The binder covers a mostly helical surface of an HTH HARE-type domain-containing protein from Planctomycetota, together with neighbouring loops and a strand residue. It is an 80-residue minibinder that meets this surface through its third and fourth helices and the loop between them. All structures and binding outcomes here are computed, and no affinity has been measured.

Target sequence: MKTTKKNTKKQTSKKQTAKKPQAAKNVPAEPAKKMSGLDAAAKVLAEAGEPMNAKAIVETALAKGYWATGGKTPQGTLHAAMSREIVAKQDKSRFRKAARGMFELNR

Starting binder: HISEREIMRMVRELVKLRGNPELFARKAKMTGREVARRSGGDKLMVIFLEEQLAIAFDDSDEYNQIIIDVFDEVLEEIDQ

This is the structural model for those sequences.
């Protein structure tokens, strides 16, 4: 008496054991992240604690690695962008003019 | 009334003054004041002109500083 031959193979896929390994904590080896020009300007001004012109802000942000720009002279567009935020956001702006051509944090 | 398209024409005219920074400074200031008058004191339209000039002169620290100085003055005049 034969119950018939079974030739059903369970297709078990060969899996790569691809688990996301947990990174060891408290060992930050990642490089610093770049931020926007306006975010970089705010950080520079906060660290300086005094008013700065747009050229000085750009030079500091680039030297500290906070910002990368494709422009050769980005101070002009940064100046315009800060001016636009001051006008558009008023007392909610991160920036204010301390004097002609000089920016500071709005506090 | 003034449109961003007309401001771009003004930018192209000002770029032709490359090589004469004193004339550029005078004409840029006159143009900024015209945009201010025609927009009814709209600082955002004036800043649009400033930004487009800064982009057009991206290769010159001298012109970028002239643009900054001119447009700081024009924006202050609107507040008066």
């Amino acid at each position: 008496m034969k119950t018939t031959k079974k030739n059903t193979k369970k297709q078990t896929s060969k899996k790569q054991t691809a688990k996301k390994p947990q990174a060891a904590k408290n060992v930050p080896a990642e490089p610093a992240k770049k931020m926007s020009g306006l975010d970089a300007a705010a950080k520079v001004l906060a660290e300086a604690g005094e008013p700065m012109n747009a050229k000085a802000i750009v030079e500091t942000a680039l030297a500290k690695g906070y910002w990368a720009t494709g422009g050769k002279t980005p101070q002009g567009t940064l100046h315009a962008a800060m001016s636009r935020e001051i006008v558009a956001k008023q007392d909610k702006s991160r920036f204010r003019k301390a004097a002609r051509g000089m920016f500071e944090l709005n506090r | 009334h003034i449109s961003e398209r007309e401001i771009m024409r003004m930018v192209r005219e000002l770029v032709k003054l490359r090589g004469n920074p004193e004339l550029f400074a005078r004409k840029a200031k006159m143009t900024g004041r015209e945009v201010a008058r025609r927009s009814g004191g709209d600082k955002l339209m004036v800043i649009f002109l400033e930004e487009q000039l800064a982009i057009a002169f991206d290769d010159s620290d001298e012109y970028n500083q002239i643009i900054i100085d001119v447009f700081d003055e024009v924006l202050e005049e609107i507040d008066q």

## Round 1: positions 68 and 72

My read on Ile68 to Thr with Asp72 to Ser, both in the binder's fourth helix, is a large loss in predicted affinity. Ile68 rests against the target's Gln75, Gly76 and His79. Asp72 forms a salt bridge with target Lys97, hydrogen-bonds to His79 and the Gly101 backbone, and touches Arg100. The variant cannot be placed reliably on the target, perhaps because hydrophobic surface and a charge disappear together.

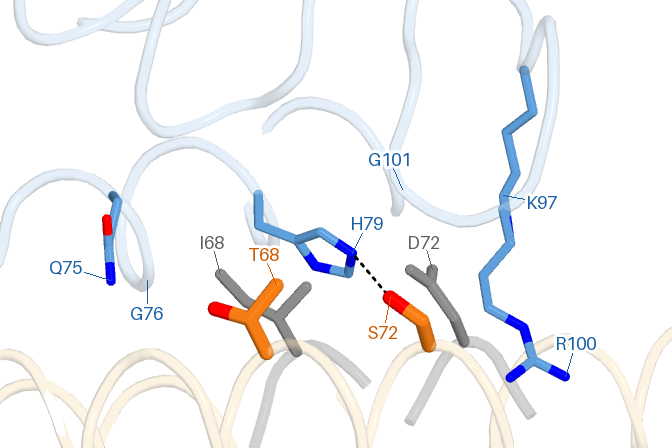
Ile68 to Thr and Asp72 to Ser near target His79 and Lys97, with old side chains gray, new ones orange and target residues blue. Here and below, any dashes link polar atoms that lie close in one sampled model; some don't hold up in repeat predictions, and the text doesn't count them.

## Round 2: position 60

For binding to the target, Ser60 to Asp is predicted to be inconsequential. Either side chain only grazes target Thr73 from the binder's loop, so the added charge seems to lack a partner.

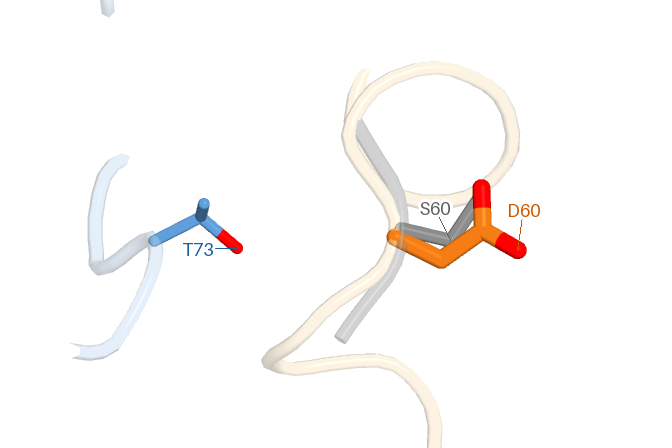
Ser60 to Asp beside target Thr73.

## Round 3: positions 44 and 51

Following Leu44 to Trp and Glu51 to Val in the third helix, the target is expected to be bound far more weakly than by the best design so far, still the starting sequence. Tryptophan extends leucine's contact with target Val87 to Arg84 and Ala88. Valine, however, gives up the salt bridge to target Arg84 and hardly reaches Ala80. The lost charge pair is a plausible cause, although tryptophan's bulk may contribute.

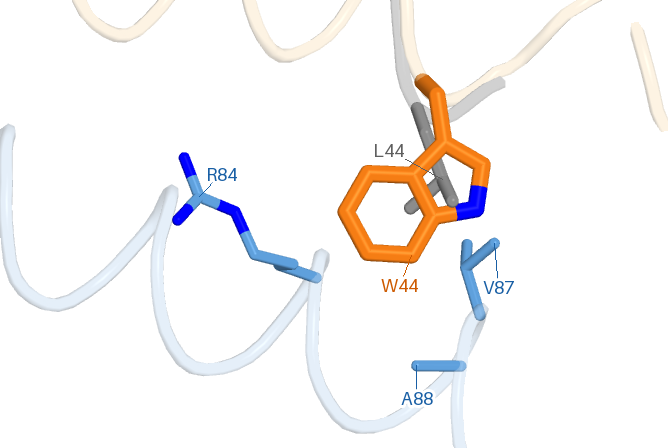
Leu44 to Trp, with target Arg84, Val87 and Ala88.

## Round 4: positions 44 and 50

Leu44 to Met with Glu50 to Gln leaves computed affinity essentially unchanged. Methionine keeps target Val87 and adds Arg84. Glutamine, further along the third helix, retains glutamate's hydrogen bond to target His79 and its contact with Ala80, suggesting that this charge is dispensable.

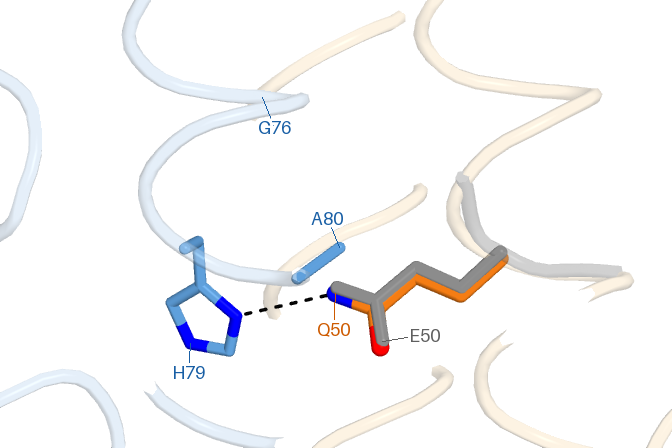
Glu50 to Gln near target His79 and Ala80.

## Round 5: positions 48 and 58

With Phe48 to Met and Asp58 to Tyr, the modelled association seems to hold. Third-helix position 48 only brushes target Arg84 in either form. In the binder's loop, Asp58 touches target Gly71 and hydrogen-bonds to Lys72 and Thr73. Tyrosine keeps one backbone bond to Thr73 and lies against Lys72, packing that may offset the lost bonds.

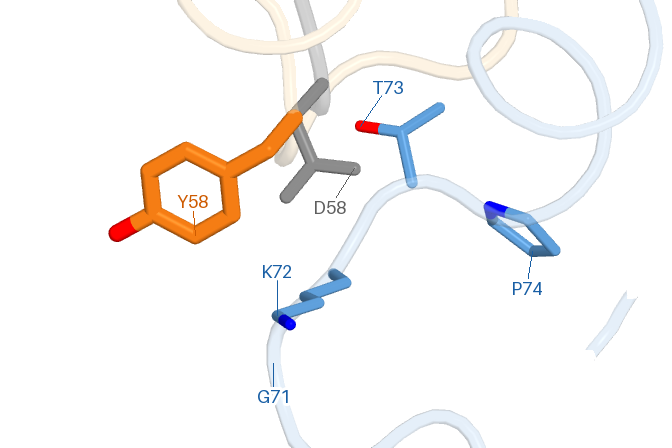
Asp58 to Tyr beside target Gly71 to Pro74.

## Round 6: position 50

I read Glu50 to Asn as probably making no real difference to predicted affinity. The shorter side chain loses the hydrogen bond to target His79 and scarcely meets Ala80, so these contacts appear to contribute little.

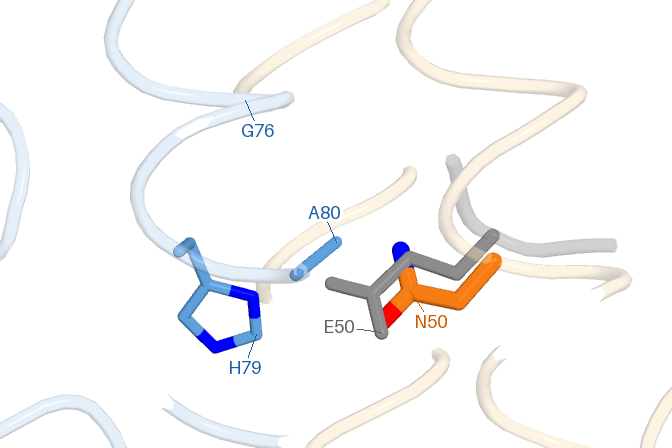
Glu50 to Asn, with target Gly76, His79 and Ala80.

## Round 7: position 47

For predicted binding, Ile47 to Gln is very harmful. From the third helix, isoleucine fits against the target's Ala80, Ser83, Arg84 and Val87, whereas the glutamine variant has no dependable bound arrangement. This patch presumably needs a hydrophobic partner, since burying an amide without hydrogen bonds is costly.

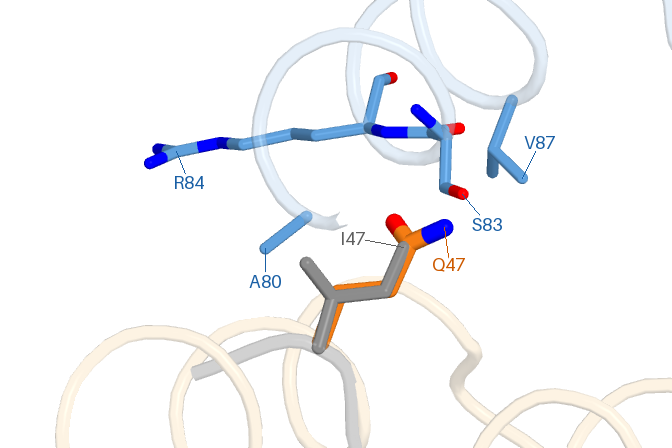
Ile47 to Gln facing target Ala80, Ser83, Arg84 and Val87.

## Round 8: positions 50 and 75

Following Glu50 to Phe and Leu75 to Glu, the target is expected to be bound better than by the best design so far. Phenylalanine abandons target His79 and Ala80 and makes no lasting contact. In the fourth helix, where leucine had no consistent partner, Glu75 forms a salt bridge with target Lys97. The binder's Phe71 also settles against target His79 and Ser83. Either new interaction could explain the gain, and neither substitution is tested alone. Both are carried forward.

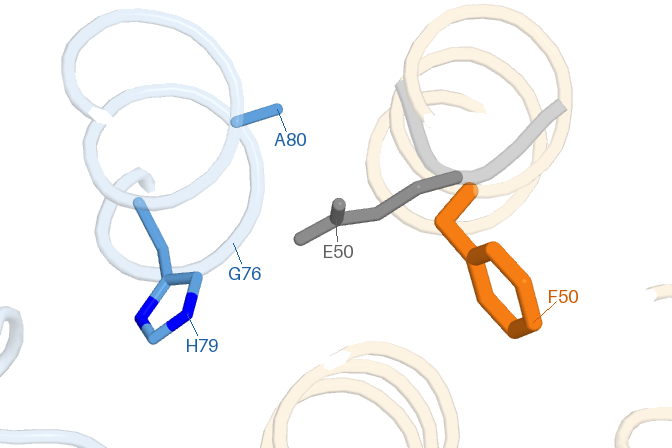
Glu50 to Phe near target Gly76, His79 and Ala80.

## Round 9: position 68

Ile68 to Val leaves predicted affinity about where it stands. Valine loses target Gly76 but still meets Gln75 and His79, so a smaller, branched hydrophobic residue apparently suffices.

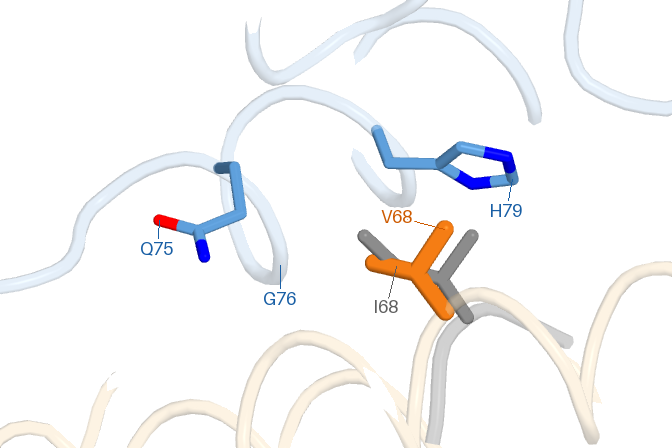
Ile68 to Val against target Gln75, Gly76 and His79.

## Round 10: position 64

With Asn64 to Gln in the fourth helix, the modelled association seems to improve. Glutamine preserves the hydrogen bond to the target's Gly76 backbone and the packing on Thr73, while exchanging a hydrogen bond to Thr73 for contact with Gln75. The extra methylene may let the amide reach its partner while covering more surface. Gln64 joins the best design so far.

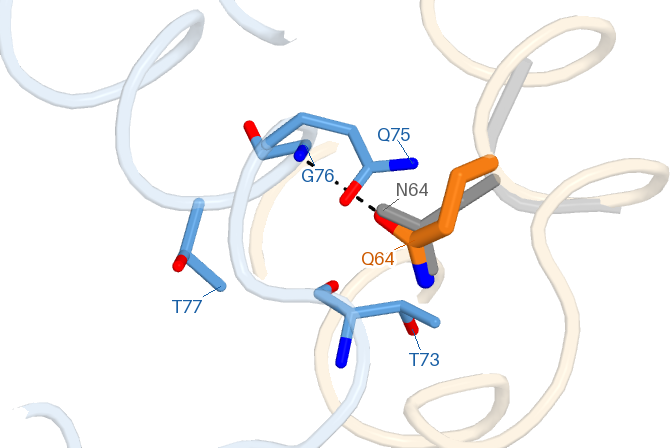
Asn64 to Gln among target Thr73, Gln75, Gly76 and Thr77.

## Round 11: positions 44 and 71

My read on Leu44 to Gln with Phe71 to Tyr is probably no real change in predicted affinity. Glutamine stays on target Val87 and adds a hydrogen bond to Arg84, while tyrosine reproduces phenylalanine's fourth-helix contacts with target His79 and Ser83. Position 44 thus seems more tolerant of polarity than position 47.

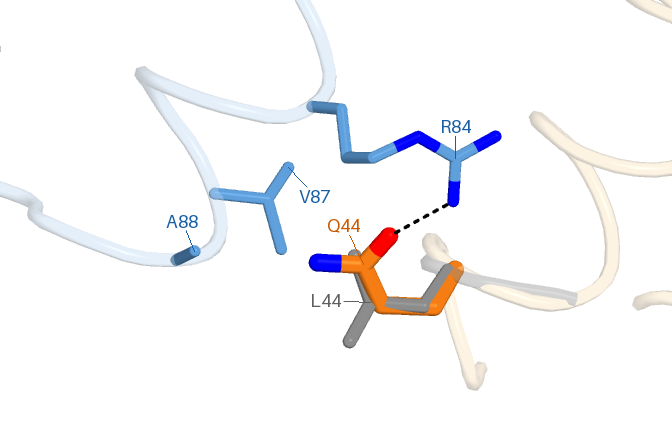
Leu44 to Gln near target Arg84, Val87 and Ala88.

## Round 12: positions 58 and 68

For binding to the target, Asp58 to Trp with Ile68 to Leu is predicted to be severely detrimental. Aspartate's hydrogen bonds to target Lys72 and Thr73 give way to glancing contact. Leucine, branching further from the backbone than isoleucine, keeps target His79 but loses Gln75 and Gly76. Both sites lose contacts, so the cost cannot be assigned to one.

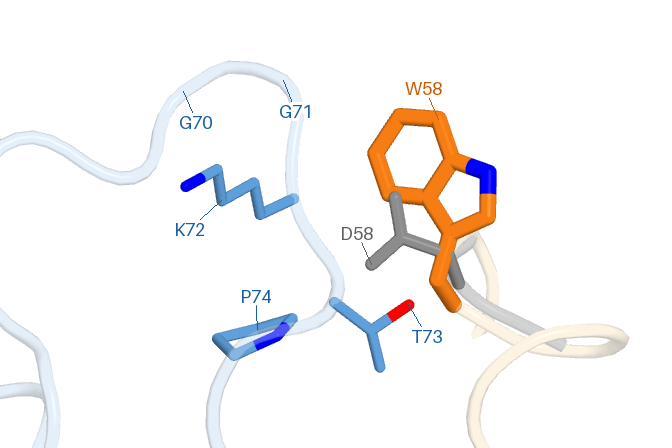
Asp58 to Trp beside target Gly70 to Pro74.

## Round 13: position 43

Following Lys43 to His, the target is expected to be bound about as well as by the best design so far. Both third-helix residues lean on target Val87, a contact that seems not to require lysine's charge.

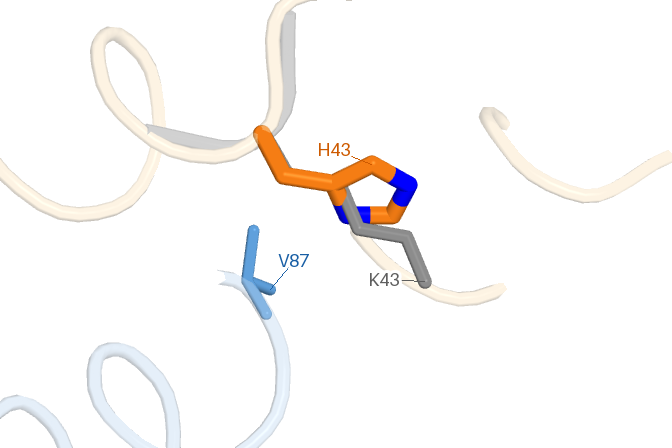
Lys43 to His next to target Val87.

## Round 14: position 58

Asp58 to Gln weakens computed affinity. The binder's backbone still bonds to target Thr73, but the side chain loses contact with Gly71 and its hydrogen bonds to the Lys72 and Thr73 backbone. A short carboxylate probably suits this loop's backbone amides. Tyrosine's earlier tolerance may reflect compensation by its ring, or the different sequence around it.

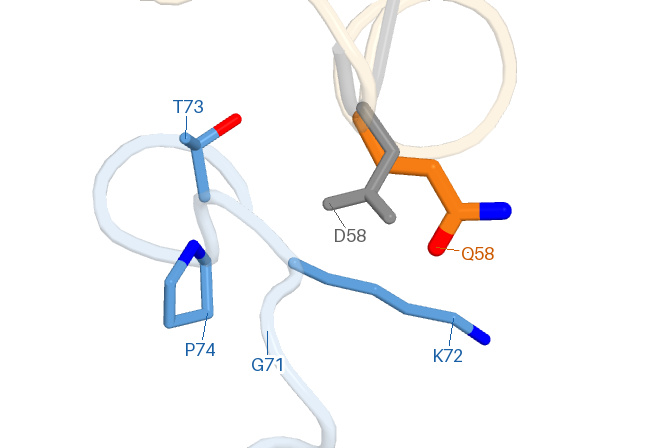
Asp58 to Gln alongside target Gly71, Lys72 and Thr73.

## Round 15: positions 71 and 72

With Phe71 to Met and Asp72 to Ser, the modelled association appears to hold. Methionine keeps target His79 and trades Ser83 for Ala80. Serine touches only target Arg100, forfeiting aspartate's salt bridge and hydrogen bonds. The binder's Glu75, absent in round 1, may cover for it at target Lys97; alternatively, Thr68 may have caused most of that earlier loss.

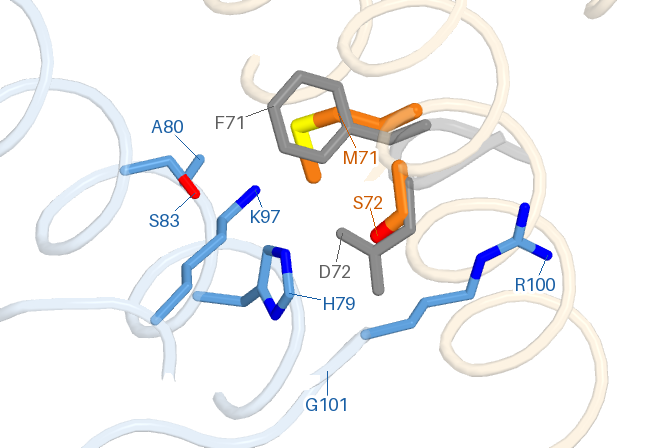
Phe71 to Met and Asp72 to Ser, with target His79, Ser83, Lys97 and Arg100.

## Round 16: positions 64 and 68

I read Gln64 to Tyr with Ile68 to Val as a large loss in predicted affinity. Tyrosine touches target Lys55, Gln75 and Gly76 but lacks glutamine's backbone hydrogen bond, and valine retains only target His79. The binder's Asp58 also loses hydrogen bonds to the target loop. Since Val68 was tolerated alongside Asn64, the ring is the likelier cause, perhaps by displacing its neighbours.

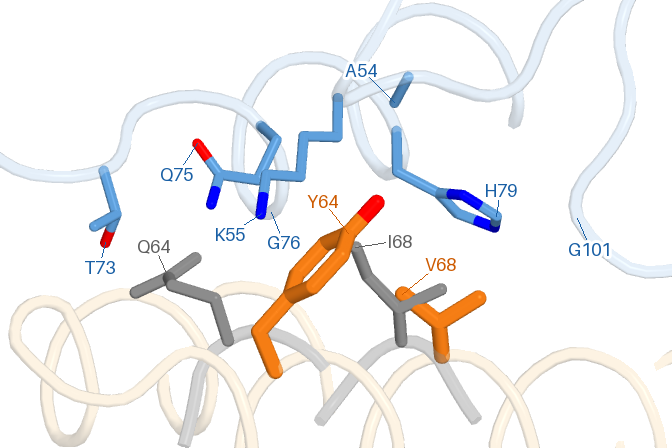
Gln64 to Tyr and Ile68 to Val near target Lys55, Gln75, Gly76 and His79.

## What the target asks of a binder

The best design overall comes from round 10 and carries Glu50 to Phe, Asn64 to Gln and Leu75 to Glu. It is predicted to bind far better than the starting design, with a confidently modelled interface.

Final binder: HISEREIMRMVRELVKLRGNPELFARKAKMTGREVARRSGGDKLMVIFLFEQLAIAFDDSDEYQQIIIDVFDEVEEEIDQ

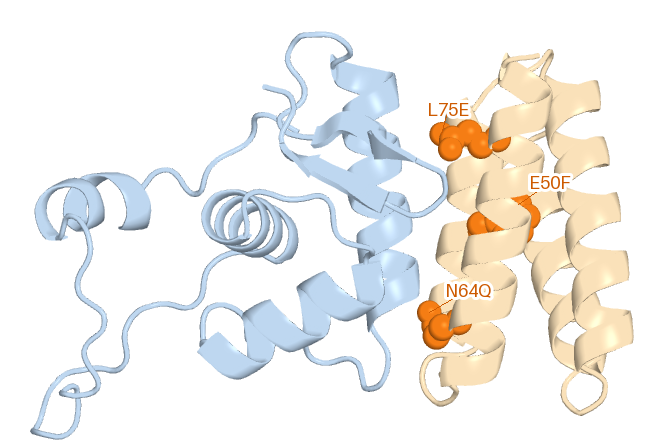
The final complex, with the target pale blue, the binder pale orange and side chains that differ from the start as orange spheres.

The predictions favor hydrophobic side chains along the target helix: isoleucine at binder position 47 against Ala80, Ser83 and Arg84, and isoleucine or valine at 68 against Gln75 and His79. They favor aspartate at 58 for the backbone of the target's Lys72 and Thr73, and glutamine at 64 for that of Gly76. Acidic partners for the target's basic residues also appear useful, with Glu51 facing Arg84 and Glu75 facing Lys97, although their evidence comes from paired substitutions.

Binder positions 43, 44, 48, 50, 60 and 71 each accept some variation, as does 72 in a design containing Glu75. The predictions argue against glutamine at 47 or 58 and, less certainly, against tryptophan at 58, tyrosine at 64, threonine or leucine at 68, and removing the charge at 51.